# Minibinder substitutions against a Dyadobacter DUF4251 domain-containing protein

Target sequence: MKKLFLIALLCTSCARLVPLKNQYDEQSRIAVISRPLQDVLDDFALLAVENSYPVESSDARSGLITVGPTKFPRHGGFESKSGRVPNPDAFIVAERYSDQYPDRTDKFTFTASWNLLIVPVDSRTTRIRIKLYDTKAFTSDYTLKGKSTGRFENWLIEQLSKK

Starting binder: SKEREELAKNPKGFWKFVGEFMPKERINKYEQAALKNVDKAEKEGKLTKEEAKKLKEKLVKFVKAAMQ

Folding the sequences together gives this model.
């Protein structure tokens, strides 16, 4: 009787980490762009300057560029109870505690690290692969696991493609 | 403060990428874009005049290293 009463009190008063309901495809995105390698690299370099992307390392032989934790202001999200994400522009959707409001993203910093593989297919065609990892939302107090929605990857592919 | 810390975050990796991947004659284009970002931050009040000057000096050093 005491055990059952104590368990019932804990269940009614506990904030719990709520698992994500939706399936998020976190596989890398691959695109073939009808542009020469140097044009794609030039546009990426300008984009990285404009957005202050924290490039950590690069390897010209493989074409791999590694980018450290990148902040996505206004592009963070949480799921509602139904699984809907109130922010339709979310790049990162994170888990939340059960007592958090799913539309209150402003106190969290949403980040991902990512890599970009840029390689020539031929003199007029470039293949890119983008992969996000270490996706998360955090405050000074705690960190929540996140998932990519694919929107950042698709946006980047679009920026690197011609009109 | 926070804006200054973000703007001062190490651009070293970017300029190493530029130096390794890009023809040297294109580096000036990226330098000019970065300098414009610093000027914009100063104009918007996110940087003081002195902070913008120091950041430009740091930027020029990274670009010079990328040219070598």

All structures and binding outcomes here are computed predictions, and none has been measured.

## Helix 1 and the edges of the interface

P11F replaces a proline in the binder's helix 1 that has no steady target contact. The result is a predicted gain in affinity, and this mutant becomes the parent. F11 makes no steady contact either, but binder N10 now hydrogen-bonds to the backbone of target S52 and packs on P54, while binder F14 leaves target V55. Removing the proline may let the helix settle differently.

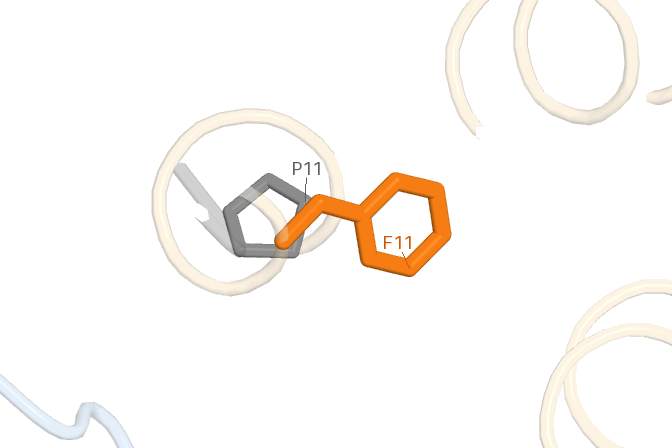
P11F, with no target residue near enough to draw; close-ups show the old side chain in gray, the new in orange and target residues in blue. Each close-up shows one of several predicted models, with close polar atoms joined by dashes; only those that persist from model to model count as bonds in the text.

K29G removes a helix 2 lysine that forms a salt bridge with target D42 and packs on L46. Predicted binding is diminished. Glycine keeps neither contact, and binder Y30 stops packing on D42. The lost contacts and glycine's poor helix propensity could both contribute.

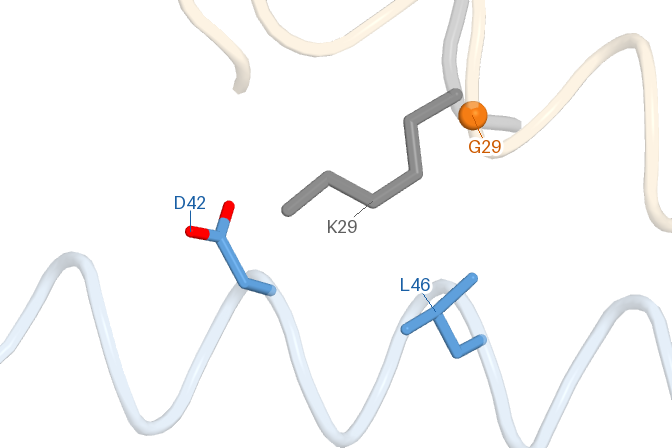
K29G beside target D42 and L46.

L7E puts an acid in helix 1, where leucine only grazes target S52. In terms of predicted binding, it is a step backward from the parent. E7 has no steady target contact, and so small a contact change does little to explain the loss.

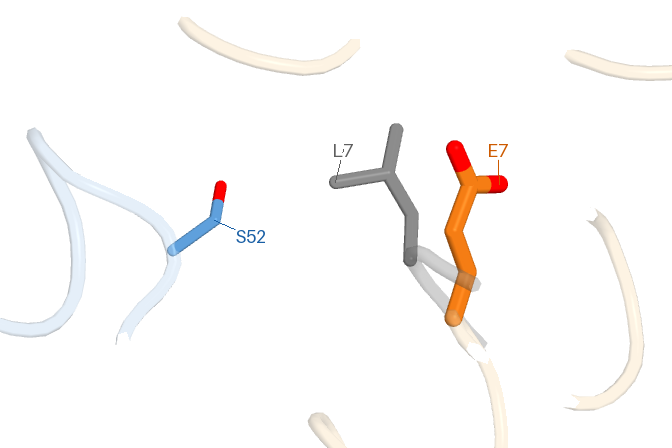
L7E beside target S52.

## The target's strands

L7N+F21I changes the same leucine along with binder F21, which lies across target L41, S58, D59, A60, G63 and I65. The mutant is predicted to lose affinity. N7 still grazes S52, while I21 retains only L41, S58 and A60. A short, branched side chain may fit this patch poorly, but L7N could also be responsible.

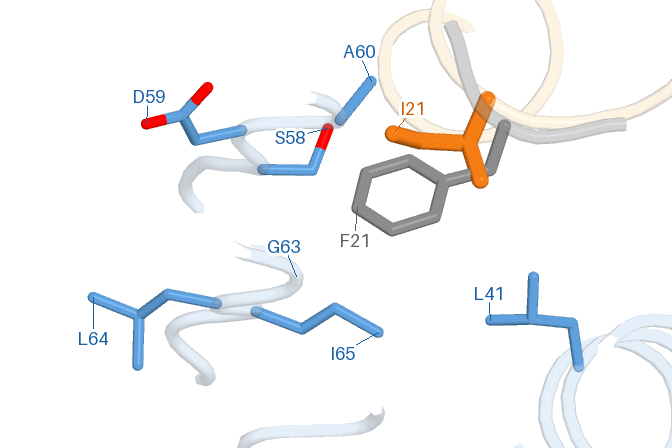
F21I among target L41, S58, D59, A60, G63, L64 and I65.

F21M alone exchanges that broadly packed ring for a flexible chain. With this substitution the binder's predicted affinity rises, and the mutant becomes the parent. M21 touches less of the target, just S58, A60 and I65, but binder F17 adds target V55 and binder N10 packs on S52. Methionine may let its neighbors seat better, although binder Y30 and A33 lose packing on target D42 and V49, respectively.

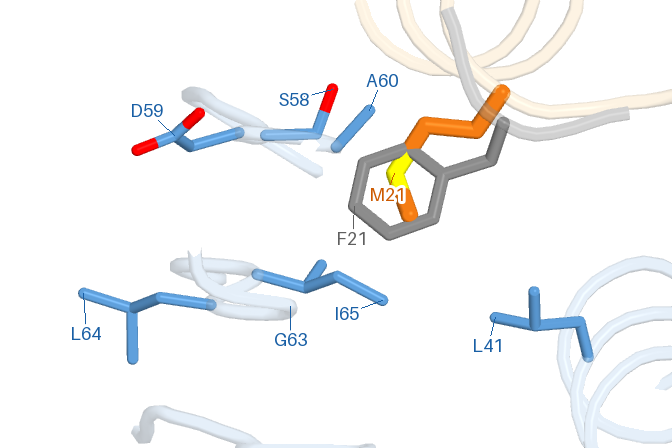
F21M among target L41, S58, D59, A60, G63, L64 and I65.

## The target's helix

F14M+K29R alters binder F14, which packs on target A45, A48 and V49, and binder K29, which contacts target D42 and L46. The complex is predicted to form far less readily. M14 trades A45 for V55, and R29 keeps the salt bridge but loses L46. Either loss of nonpolar packing on the target helix could matter.

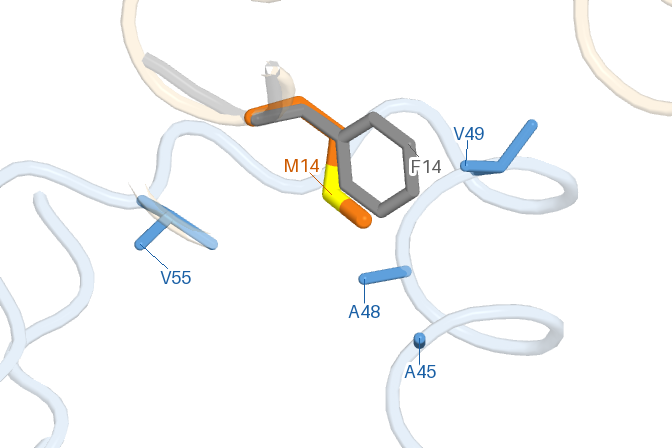
F14M against target A45, A48, V49 and V55.

F14N places a small polar side chain where the ring covers target A45, A48 and V49. The outcome is a predicted loss of affinity. N14 hydrogen-bonds to the backbone of A48 but gives up the packing. One likely reading is that a hydrogen bond cannot make up for uncovering this nonpolar surface.

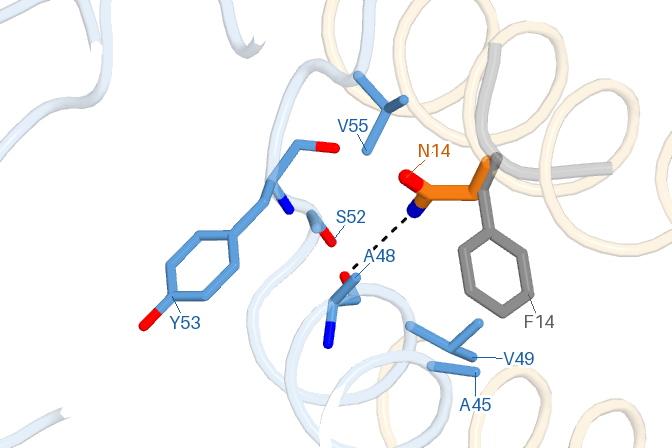
F14N near target A45, A48, V49, S52, Y53 and V55.

## Around target S58

E20Q removes the charge from a helix 1 glutamate that hydrogen-bonds to target S58. Predicted binding is preserved, and the parent stays. Glutamine makes the same bond, so the charge appears unnecessary.

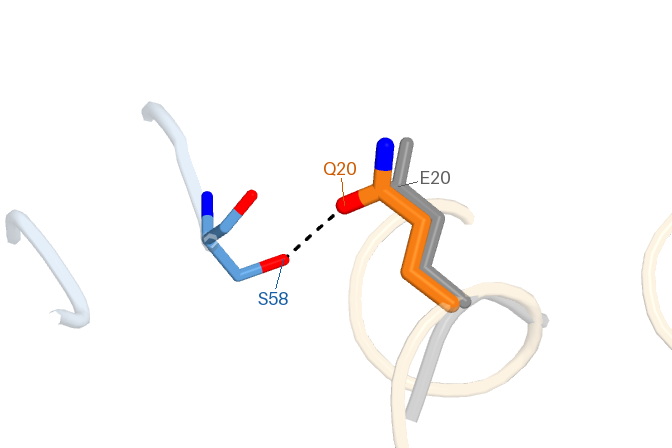
E20Q beside target S58.

E20A cuts the same S58-bonded side chain back to a methyl group. For predicted binding, this is neither a gain nor a loss, and it is not carried forward. A20 only brushes target S58 and A60. The hydrogen bond itself seems dispensable, perhaps because water can satisfy these groups equally well.

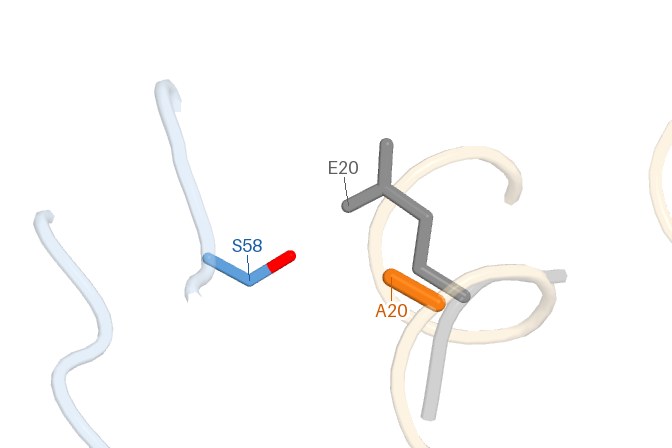
E20A beside target S58.

## The binder's loop and the adjoining helix face

M22I+P23A changes the loop after helix 1, where M22 packs on target L41 and D42, and P23 on target Q38. The mutant loses a great deal of predicted affinity. I22 keeps L41 but trades D42 for A45, and A23 makes a backbone hydrogen bond with Q38. Adding a branched residue and removing a proline may disturb the turn, though their effects cannot be separated.

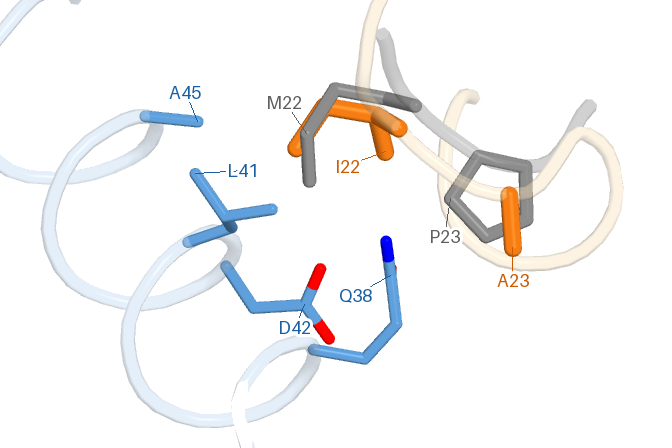
M22I+P23A near target Q38, L41, D42 and A45.

F17I replaces a helix 1 ring that spans target F44, A45, V55, S58 and I65. Predicted affinity falls sharply. I17 holds only V55 and S58, and binder M22 shifts from target D42 to A45. Isoleucine is hydrophobic but probably lacks the reach to bridge the target's helix and strands.

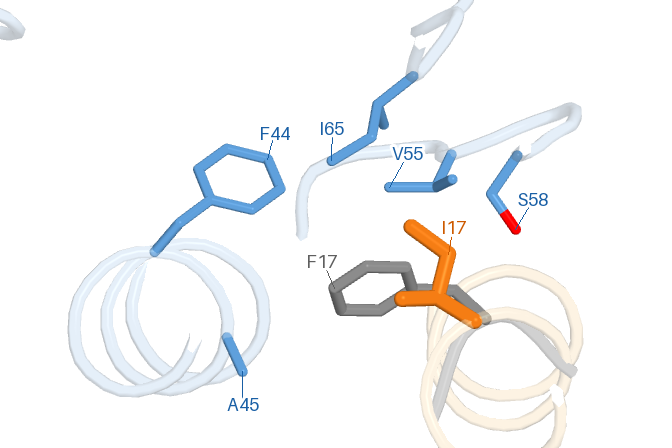
F17I among target F44, A45, V55, S58 and I65.

## The rim and the positions behind it

E20K+N37V reverses the charge at binder E20, which bonds to target S58, and replaces helix 2's N37, which hydrogen-bonds to target S52 and the backbone of V49. The complex is predicted to form more readily, and this mutant becomes the parent. K20 only skims S58 and A60, while V37 packs on target E50. The earlier tolerance at position 20 hints that valine is responsible, but lysine could suit the acidic residues on this target, and neither substitution is tested alone.

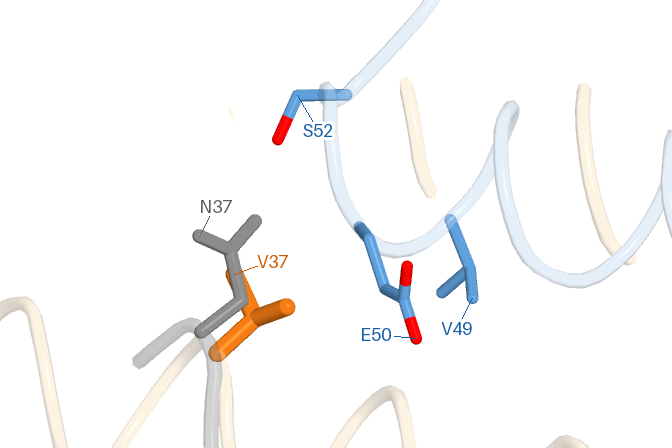
N37V beside target V49, E50 and S52.

R4K+A52V changes binder residues in helices 1 and 3, neither in steady contact with the target. Predicted affinity is at parity, and the parent stays. The new side chains also remain off the interface, which likely explains the tolerance.

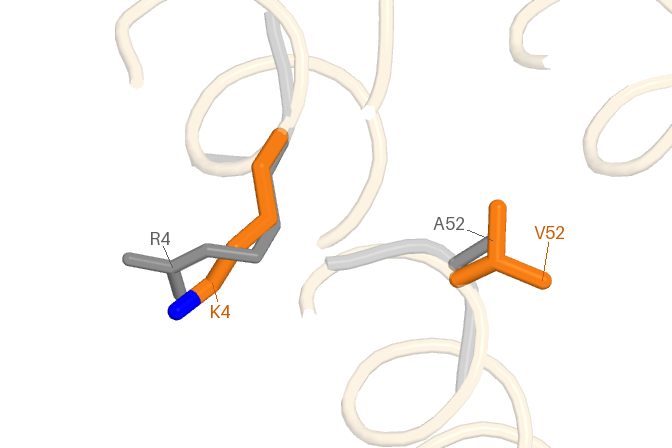
R4K+A52V, with no target residue near enough to draw.

M21F+A52V restores the ring where binder M21 touches target S58, A60 and I65, and again changes the noncontacting binder A52. Predicted binding is preserved, and the pair is not adopted. F21 regains target L41, D59 and G63, binder W15 packs on target V49, and binder K20 bonds to the backbone of S58. These extra contacts bring no net benefit, and methionine's earlier advantage may depend on the surrounding sequence.

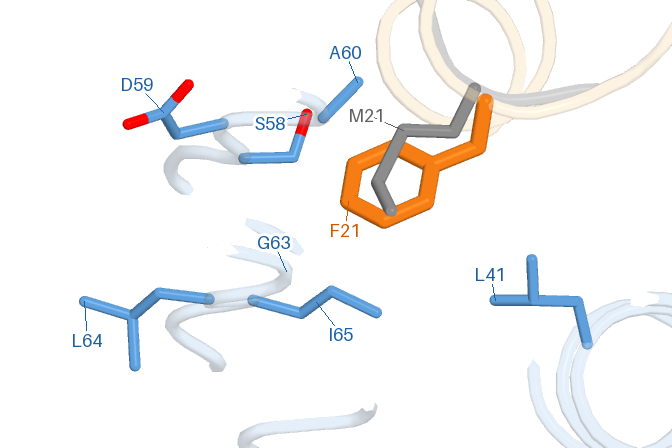
M21F among target L41, S58, D59, A60, G63, L64 and I65.

G13Y+Y30K enlarges binder G13, which lies just against target V55, and replaces binder Y30, which hydrogen-bonds to target D42 and packs on A45 and L46. In predicted binding, it is a large step backward. The model cannot place this binder reliably, so no new contacts can be assigned. Crowding at position 13 and loss of the ring at position 30 are both plausible causes.

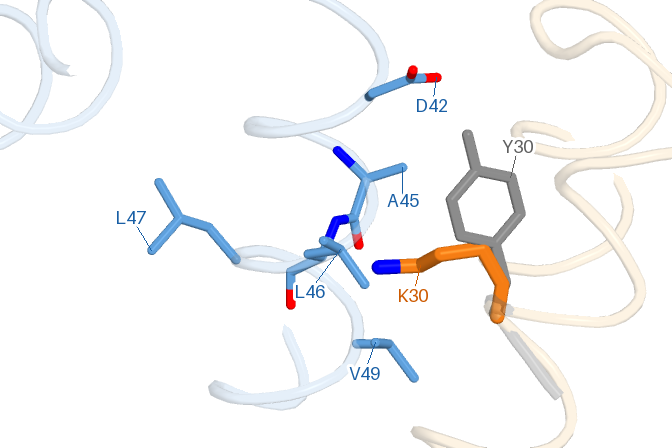
Y30K laid onto the parent's pose, near target D42, A45, L46, L47 and V49.

L35E+K58L changes binder positions in helices 2 and 3 that have no steady target contact. The mutant keeps its predicted affinity, and the parent stays. Neither new residue engages the target. Binder F17 loses packing on target S58 and binder K29 on target L46, apparently at little cost.

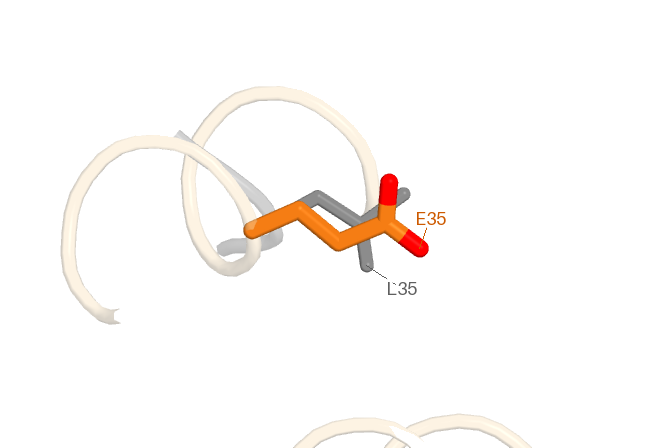
L35E, with no target residue near enough to draw.

K58L alone replaces that noncontacting helix 3 lysine. Predicted affinity holds steady, and the substitution is not kept. Binder L58 is also clear of the target, which suggests that L35E is roughly neutral too.

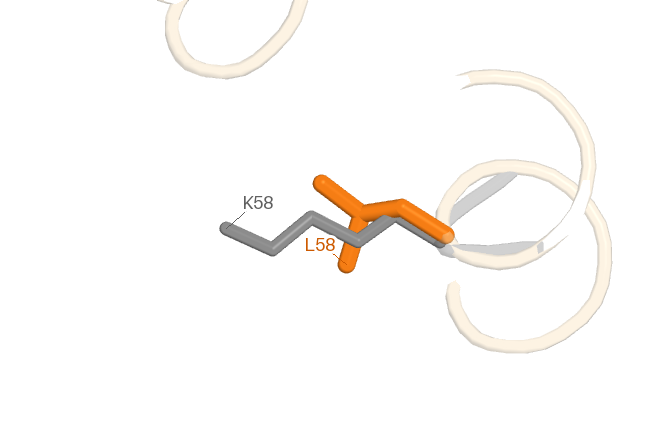
K58L, with no target residue near enough to draw.

## Near target V49 to V55

F11S+V37W shrinks binder F11, which now lightly touches target V49, and enlarges binder V37, which packs on target E50. The complex is predicted to form much less readily. S11 has no steady contact, while W37 keeps the E50 packing and adds a hydrogen bond to its backbone. The contacts do not explain so large a loss. F11 may support the binder's fold, or tryptophan may be too bulky here.

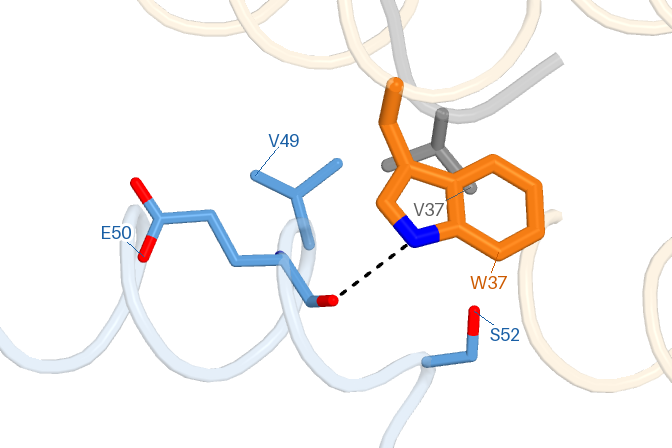
V37W beside target V49, E50 and S52.

G13L adds a side chain to the helix 1 glycine that grazes target V55. The result is a predicted loss of affinity. L13 still only grazes V55, but binder F17 stops packing on target F44, A45 and S58, moving to E56 and S57 and a backbone hydrogen bond with S58. Bulk here probably pushes F17 out of its seat, which would also fit the result with G13Y+Y30K.

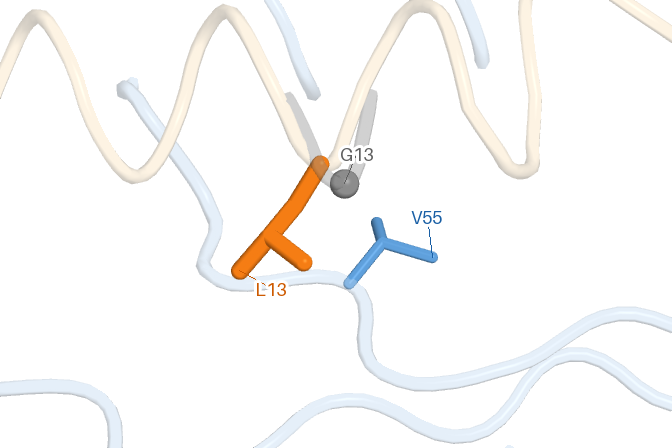
G13L beside target V55.

## What the target wants

The best design carries P11F+E20K+F21M+N37V and is predicted to bind far better than the starting binder, with a confidently modeled interface.

Final binder: SKEREELAKNFKGFWKFVGKMMPKERINKYEQAALKVVDKAEKEGKLTKEEAKKLKEKLVKFVKAAMQ

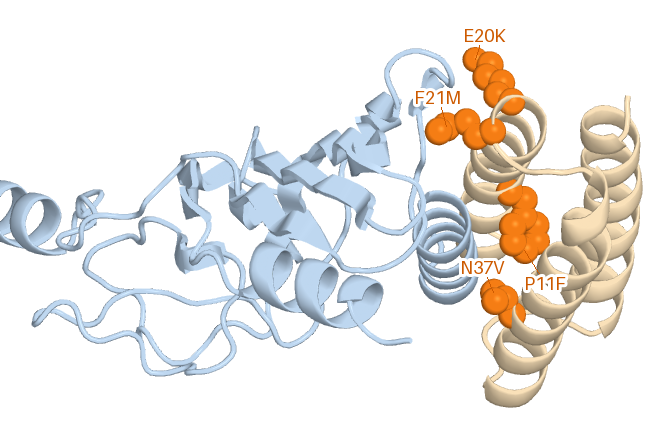
The final complex, with the target in pale blue, the binder in pale orange and side chains that differ from the start as orange spheres.

The predictions favor a nonpolar center built on binder F14 and F17. F14 covers target A45, A48 and V49, while F17 joins F44 and A45 on the target helix to V55, S58 and I65. Keep both aromatic, and keep glycine at binder position 13. Position 21 suits methionine or phenylalanine over target S58, A60 and I65, whereas isoleucine appears only in a mutant with weaker predicted binding.

Around target D42 and L46, the predictions favor retaining binder K29 and Y30, with M22 and P23 in the loop against target L41, D42 and Q38. The evidence for Y30 and the loop comes only from paired substitutions. In the final model, Y30 hydrogen-bonds to D42, K29 packs on L46, and binder R26 supplies the salt bridge to D42. Binder E6 also pairs with target K71, a contact that remains untested.

Near target S52 and P54, the models prefer phenylalanine to proline at binder position 11, possibly because it helps position binder N10. They also favor keeping L7, and V37 against target E50 in combination with K20. Binder position 20 is permissive, and positions 4, 35, 52 and 58 tolerate the substitutions tried without benefit. Avoid trading central packing for a hydrogen bond, shortening F17 or crowding position 13, since each lowers predicted affinity.